Client: Which surface of the target does this binder cover?

Consultant: A largely helical face of a TetR-family transcriptional regulator from Conexibacter, where acidic side chains border a hydrophobic patch. The structures and outcomes we discuss are a model's predictions, plausible but untested.

Client: The target sequence is: MSSDRLDRETWVDAGLAALERGGTTAVSAAAIAKSLGVTRGSFYWHFSSRDELLEAILEQWEHEHSDAVLDALETVPDPRERLRLLFDAATSKPPSIFVRLLEAQGSEPAVATVLNRSRRRRVAFLTAAYRNAGVAPAAARRRALAAYAAYVGLAQLVAADGQLFEGRERRAFARELSAMFVPA

The starting antibody Fv is: VH: EVQLVESGGGLVQPGGSLRLSCAASGFTQSDYEFHWVRQAPGKGLEWVARIGSDGKYKRYADSVKGRFTISADTSKNTAYLQMNSLRAEDTAVYYCARDRGGRNGVLYQLEYWGQGTLVTVSS VL: DIQMTQSPSSLSASVGDRVTITCRASQDLSYYGFFKLAWYQQKPGKAPKLLIYWASRLESGVPSRFSGSGSGTDFTLTISSLQPEDFATYYCQQAGKKYITFGQGTKVEIK

The predicted pose of the binder on its target:
């Protein structure tokens, strides 16, 4: 084996999986050590506290599931297609980690911080896409905020009722969202 | 013009160390993710490591975890690969590559490559 | 994590032939409407060159005889009319959750 003990990345990956399954309360040194088959002491080789692990998990989520989608979409030259692809991406699978973060933001300051940053980034991206599609600046921001609010609301609705938008109905809803929010 | 120039390769004994550099020009290093990819003589490509544009988000191949460290120095527009505890199987040409996906590329399209630097680990 | 099977390992073809190279992933490569798959060309003694990104989009400066197709787990690189300068080894590449993986390579020899 190239390493006899787990590295920092393995702990963060396991923590992200725990977050998805059970929310921030599932992010603990003891529970993750058990799931990885290692001692709790191995945790302290990489992290000084549970909160440090949580911050690393949130940073990974932000990079891999929030910022990176927007960076990829920035390379699409047609702003209408960029918007359509973003709405398709937003409805392509249940946003299970995002829902866990929404649930925890009132009790976890680190979660609130990362969600606020992600929101600002996403609203700015949407605003720019609308402006590039010819929408006037003030209207572009209002549309961007409305689109973001719809995404948050959808995530909460799906969390409350997982059957609400399954299968063909989810795809039909995605098309309706695009019809409402992508300018002609 | 976008350029990536690797340096720091050479002959080293097993257990030794080398530090590779990837000097970037024609763009700002901190706007992009960087990757190291290696190719053993007569073999295919093997991804080694990546570093995010902020210099903090890092990932490594299992074969090098614990031995290699990727880093970047924005003031020098340069990425690095510190290679410790080198083994014969680390013998390869090491390429530096820029990710097309910008600052947080998860789609990993390596659009610009350097010409490579040879690392030989002889037993 | 994600395993890549690239085929064939080598082929010989004449100038003007249509050449097809396949790449299969052990997991779906979909990511928010994109496919996490790229194709590279490498000539002897040279660094790899990106040909196709997001499975089907042509990199700037790459001749239109190159195309990529596929979805999910199965992807294809096609050269519609092989030219002498297309002698090279071709690699597919994916990104999983933890790792970036290249296929084993396909050596294309021009008769």

Consultant: Numbering runs sequentially along each chain. Binder residues carry HC or LC, for heavy or light chain; all others are the target's. Each step edits the current lead, initially this starting design.

Client: What happens to binding if we go with HC Arg103Glu + LC Phe34Tyr?

Consultant: It's predicted to be roughly unchanged, so the lead stays. In CDR-H3, the glutamate removes a like-charge pairing with Arg121 but finds no steady partner. In CDR-L1, the tyrosine keeps the contact with Leu73, adds Val69 and Leu85, and hydrogen-bonds to Leu85's backbone. The pose shifts and HC Asn104 loses its bond to His63, so gains and losses may cancel.

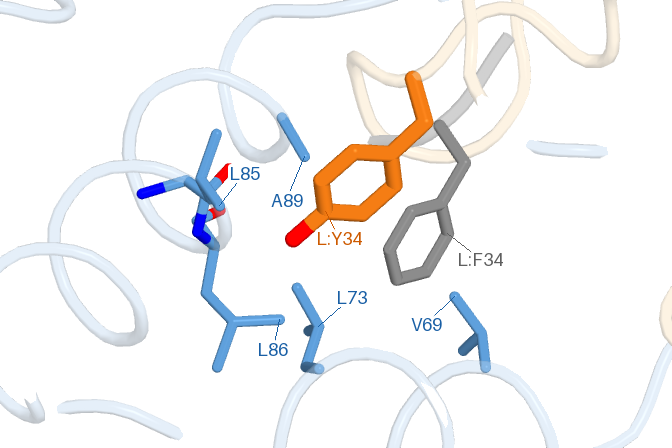
LC Phe34Tyr near Val69, Leu73 and Leu85, with the old binder overlaid on the new pose, the old side chain gray, the new orange and target residues blue. The close-ups each come from a single predicted structure, whose polar contacts are dashed; the description keeps to bonds found in a majority of the models.

Client: Identify the impact of HC Asn104Glu + HC Leu107Ile on binding strength.

Consultant: Predicted strength decreases, and we drop both CDR-H3 edits. HC Asn104 hydrogen-bonded to His63 and Asp71, while HC Leu107 only grazed Ala72. The variant has no reliable pose. A glutamate beside Asp67 and Asp71 could be repelled, but neither edit is isolated.

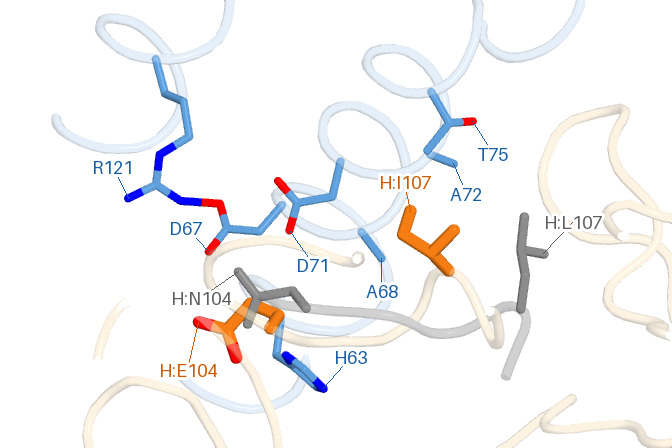
HC Asn104Glu + HC Leu107Ile near His63, Asp67, Asp71 and Ala72.

Client: How does HC Arg103Lys + LC Tyr31Arg + LC Phe34Tyr change affinity?

Consultant: Predicted affinity hardly moves, so none is kept. HC Lys103 has no steady contact. LC Arg31, in CDR-L1, gives up Val69 and a bond to Glu64's backbone, and LC Tyr34 leaves Leu73. In the shifted pose, LC Trp54 reaches Leu73 and Leu85, perhaps compensating.

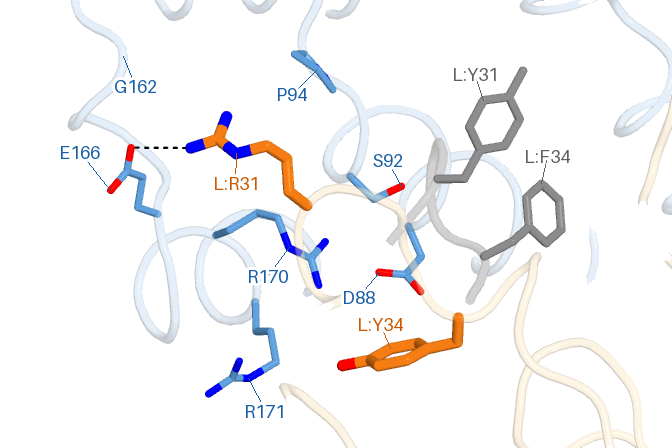
LC Tyr31Arg + LC Phe34Tyr near Asp88, Ser92 and Pro94, with the old binder overlaid on the new pose.

Client: Can you tell me whether HC Gly101Arg damages the interface?

Consultant: No, binding is expected to hold, though the edit isn't adopted. Either residue at this CDR-H3 position merely brushes Asp71. HC Arg103 gains a salt bridge to Asp67 while HC Asn104 loses a hydrogen bond to Asp71, apparently an even trade.

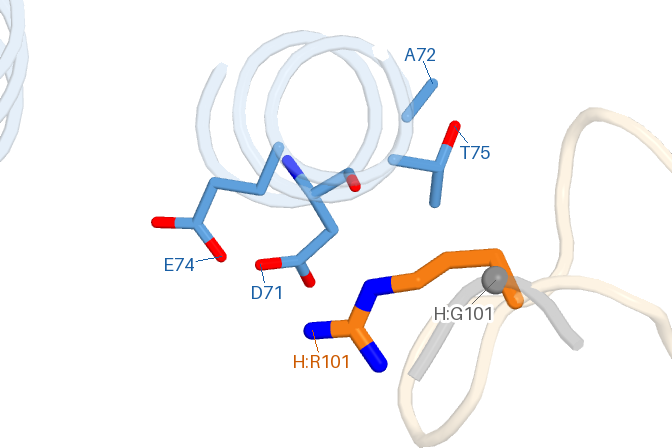
HC Gly101Arg near Asp71, Glu74 and Thr75.

Client: Statement: HC Tyr57Phe would impair recognition of the target. True?

Consultant: Not true; predicted recognition improves, giving a new lead. The CDR-H2 tyrosine hydrogen-bonded to Glu64. Without the hydroxyl, the ring rests against Glu59, Gln60 and His63. The pose shifts, HC Lys56 forms a salt bridge with Glu59, and HC Gly105's backbone bonds to Asp71. Losing the hydroxyl may let the binder seat better.

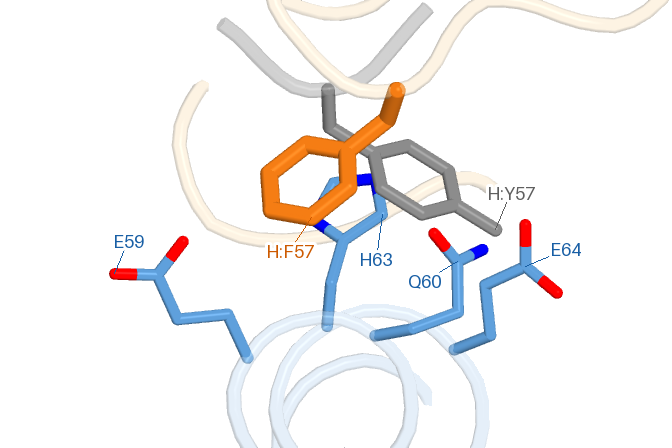
HC Tyr57Phe among Glu59, Gln60, His63 and Glu64.

Client: What happens to binding with HC Asn104Ile?

Consultant: It's predicted to weaken, so we keep asparagine. In the current lead that residue leans on Arg121; isoleucine instead lies against His63, Asp67 and Ala68. Contacts alone don't explain the loss, though a wholly nonpolar side chain may suit this polar stretch poorly.

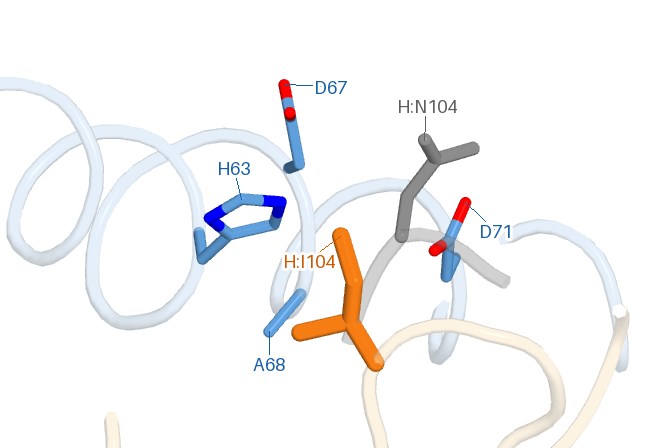
HC Asn104Ile near His63, Asp67 and Ala68, with the old binder overlaid on the new pose.

Client: Identify the impact of HC Arg59Pro + HC Val106Phe + LC Lys98Val.

Consultant: Computed binding strength decreases, and all are discarded. HC Arg59 in CDR-H2 formed salt bridges with Glu9, Asp13 and Glu64, and LC Lys98 in CDR-L3 with Asp13. Their replacements make no lasting contact. HC Phe106 adds packing on Glu64 and Ala68, but the pose shifts and HC Arg50 and HC Lys56 lose their bridges too. Lost charge pairing is a plausible cause.

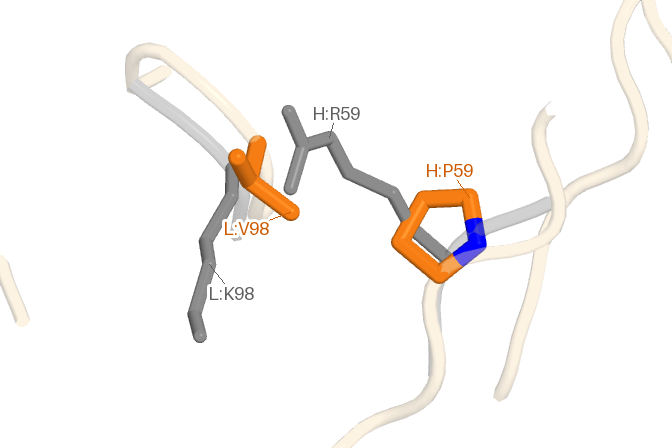
HC Arg59Pro + LC Lys98Val, with the old binder overlaid on the new pose and no target residue close enough to draw.

Client: How does HC Arg50Asn change affinity?

Consultant: The prediction is about level, and the lead stands. This CDR-H2 arginine's salt bridge to Glu64 disappears, and asparagine finds no partner. The bridge seems dispensable, perhaps because HC Arg59 also pairs with Glu64.

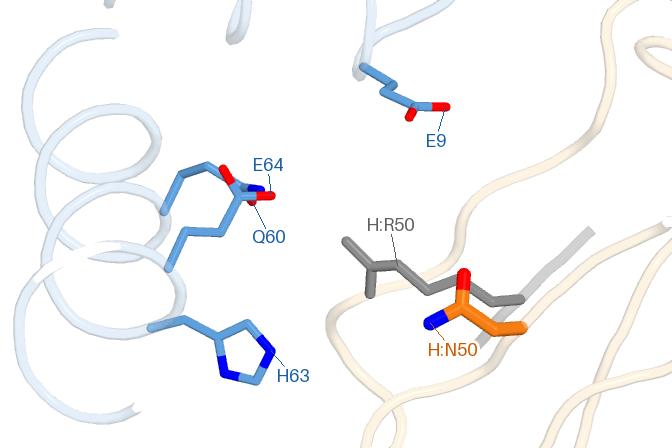
HC Arg50Asn near Gln60, His63 and Glu64.

Client: Does LC Tyr31Trp + LC Lys97Pro damage the interface?

Consultant: No, the pair is predicted to benefit binding and enters the lead. Tryptophan gives up the bond to Glu64's backbone but spreads across Ala68, Val69 and Ala72, small nonpolar residues that suit a broad ring. In CDR-L3, proline rests on His65, where lysine only skimmed Glu64. HC Arg103 also gains a salt bridge to Glu74. Either edit could be responsible.

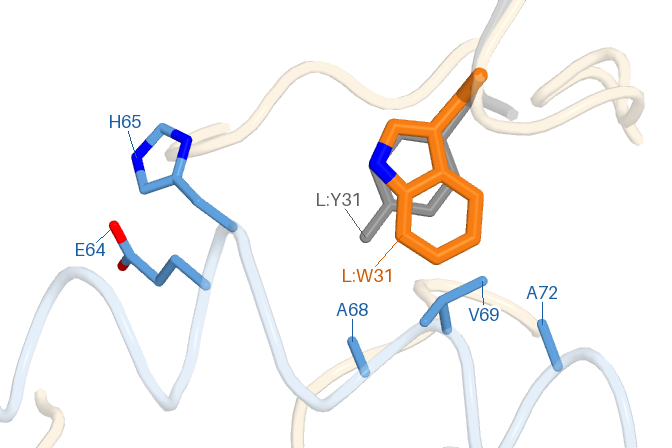
LC Tyr31Trp beside Ala68, Val69 and Ala72.

Client: Statement: HC Gly105Asp would impair recognition. True?

Consultant: True in the prediction, so glycine stays. Its backbone bond to Asp71 vanishes, and neighboring HC Asn104 and HC Leu107 stop packing there. The new CDR-H3 carboxylate is probably repelled by Asp71.

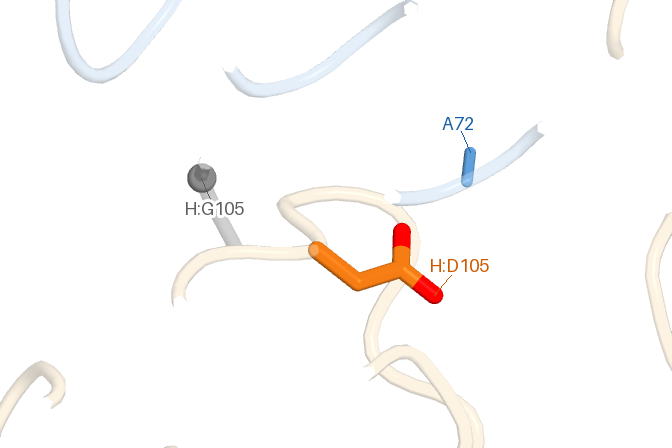
HC Gly105Asp near Ala72, with the old binder overlaid on the new pose.

Client: What if we go with HC Val106Asn + LC Gly33Ser?

Consultant: Modelled binding is much the same, so neither is retained. In CDR-H3, asparagine touches the target as lightly as valine did. In CDR-L1, serine turns a glancing contact into hydrogen bonds with Asp88 and the backbones of Leu85 and Ala89. Losing HC Lys65's bridge to Glu9 and HC Asn104's backbone bond to Asp71 may offset that.

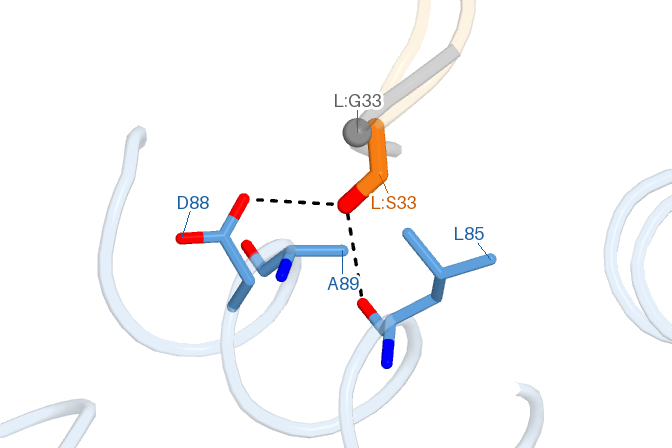
LC Gly33Ser beside Leu85, Asp88 and Ala89.

Client: Identify the impact of HC Gly101Ile + HC Val106Asn + LC Gly33Ser.

Consultant: Predicted binding strength falls, and the lead is unchanged. Only the isoleucine distinguishes this from the previous step. It presses on Asp71, Ala72 and Thr75, while HC Gly105 and HC Leu107 lose their hold on Asp71. Arginine was tolerated here on an earlier lead, so branching near the backbone, more than size, may disturb the loop.

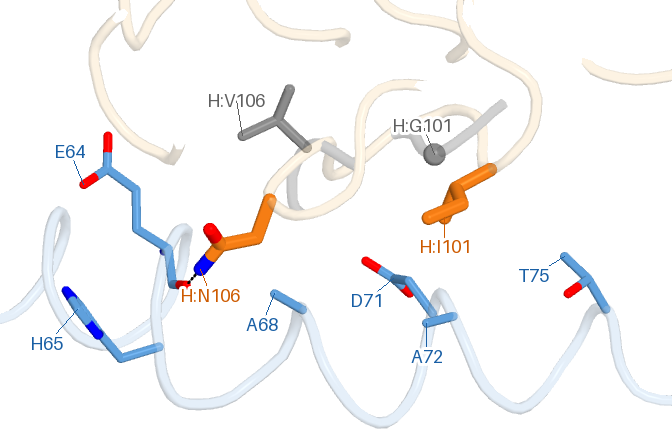
HC Val106Asn + HC Gly101Ile near Glu64, Ala68, Asp71 and Thr75, with the old binder overlaid on the new pose.

Client: How does HC Asn104Lys + HC Gly105Ser + LC Arg57Tyr change affinity?

Consultant: They raise predicted affinity, and all carry forward. HC Lys104 leaves Asp71, bonds to His63 through its backbone and lies against Asp67 and Arg121, despite the latter's like charge. HC Ser105 hydrogen-bonds to Asp71, which suits a small, uncharged donor. In CDR-L2, LC Tyr57 trades a salt bridge with Glu81 for nonpolar packing on Val76 and Pro77. The credit can't be divided.

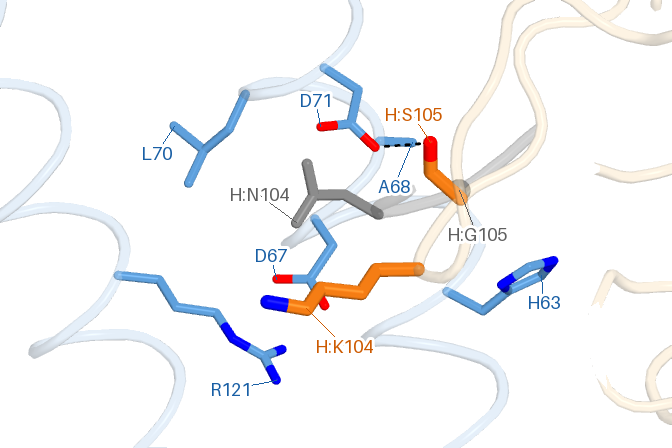
HC Asn104Lys + HC Gly105Ser near His63, Asp67, Asp71 and Arg121.

Client: Would HC Asp99Ala + HC Val106Asn + LC Gly33Ser damage the interface?

Consultant: Yes, binding is expected to suffer, so we set them aside. LC Ser33 again bonds to the target's backbone and HC Asn106 stays peripheral, but HC Lys56 loses Glu59. HC position 99 makes no steady target contact either way. Since the other edits were neutral earlier, its aspartate may support CDR-H3's shape, though that is unproven.

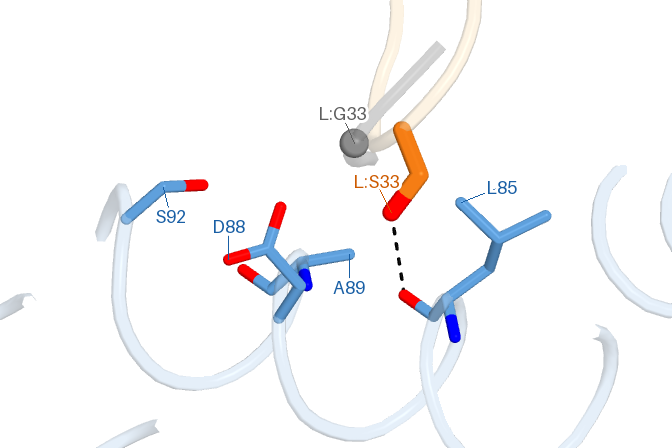
LC Gly33Ser near Leu85, Asp88, Ala89 and Ser92.

Client: Statement: LC Gly33Ser alone would impair recognition. True?

Consultant: Not true; predicted recognition stays steady, and the lead remains. Serine bonds to Asp88 and the backbones of Leu85 and Ala89, where glycine made little contact. Those bonds may only replace ones to water.

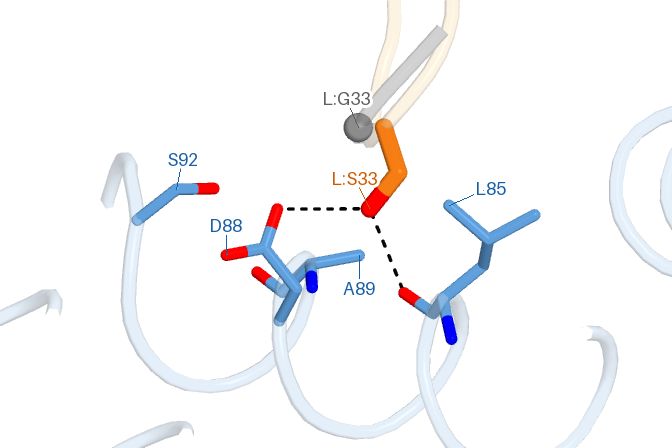
LC Gly33Ser alone, beside Leu85, Asp88 and Ala89.

Client: Which design comes out best overall?

Consultant: The one with HC Tyr57Phe + HC Asn104Lys + HC Gly105Ser + LC Tyr31Trp + LC Arg57Tyr + LC Lys97Pro. It is predicted to bind far better than the start, with a confidently modelled interface.

Its sequence is: VH: EVQLVESGGGLVQPGGSLRLSCAASGFTQSDYEFHWVRQAPGKGLEWVARIGSDGKFKRYADSVKGRFTISADTSKNTAYLQMNSLRAEDTAVYYCARDRGGRKSVLYQLEYWGQGTLVTVSS VL: DIQMTQSPSSLSASVGDRVTITCRASQDLSWYGFFKLAWYQQKPGKAPKLLIYWASYLESGVPSRFSGSGSGTDFTLTISSLQPEDFATYYCQQAGPKYITFGQGTKVEIK

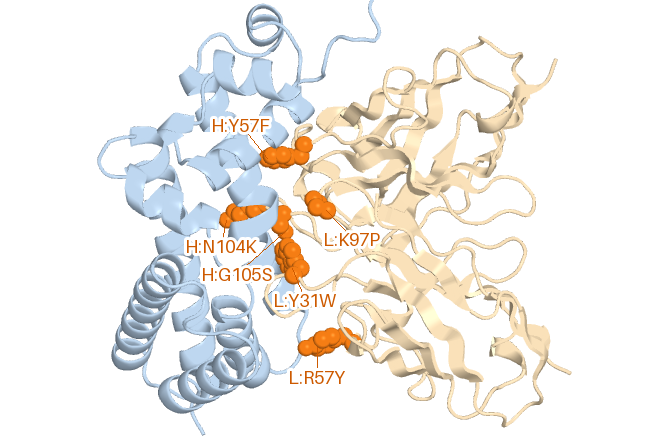
The whole final complex, with the target pale blue, the binder pale orange and side chains that differ from the start as orange spheres.

Client: So what does this target want from a binder?

Consultant: The predictions favor aromatic rings at LC 31, 34, 54 and 57 over the nonpolar patch from Ala68 to Leu85, and phenylalanine at HC 57 against Glu59, Gln60 and His63. They favor positive charges at HC 56, HC 59 and LC 98, facing Glu59, Glu64 and Asp13. In CDR-H3, the best design has lysine at HC 104, a small neutral donor at HC 105 for Asp71, and leucine at HC 107.

They disfavor acidic side chains near Asp67 and Asp71, isoleucine at HC 101 or 104, stripping several salt bridges together, and possibly losing HC Asp99. Extra hydrogen bonds alone, as at LC 33, bring no predicted gain.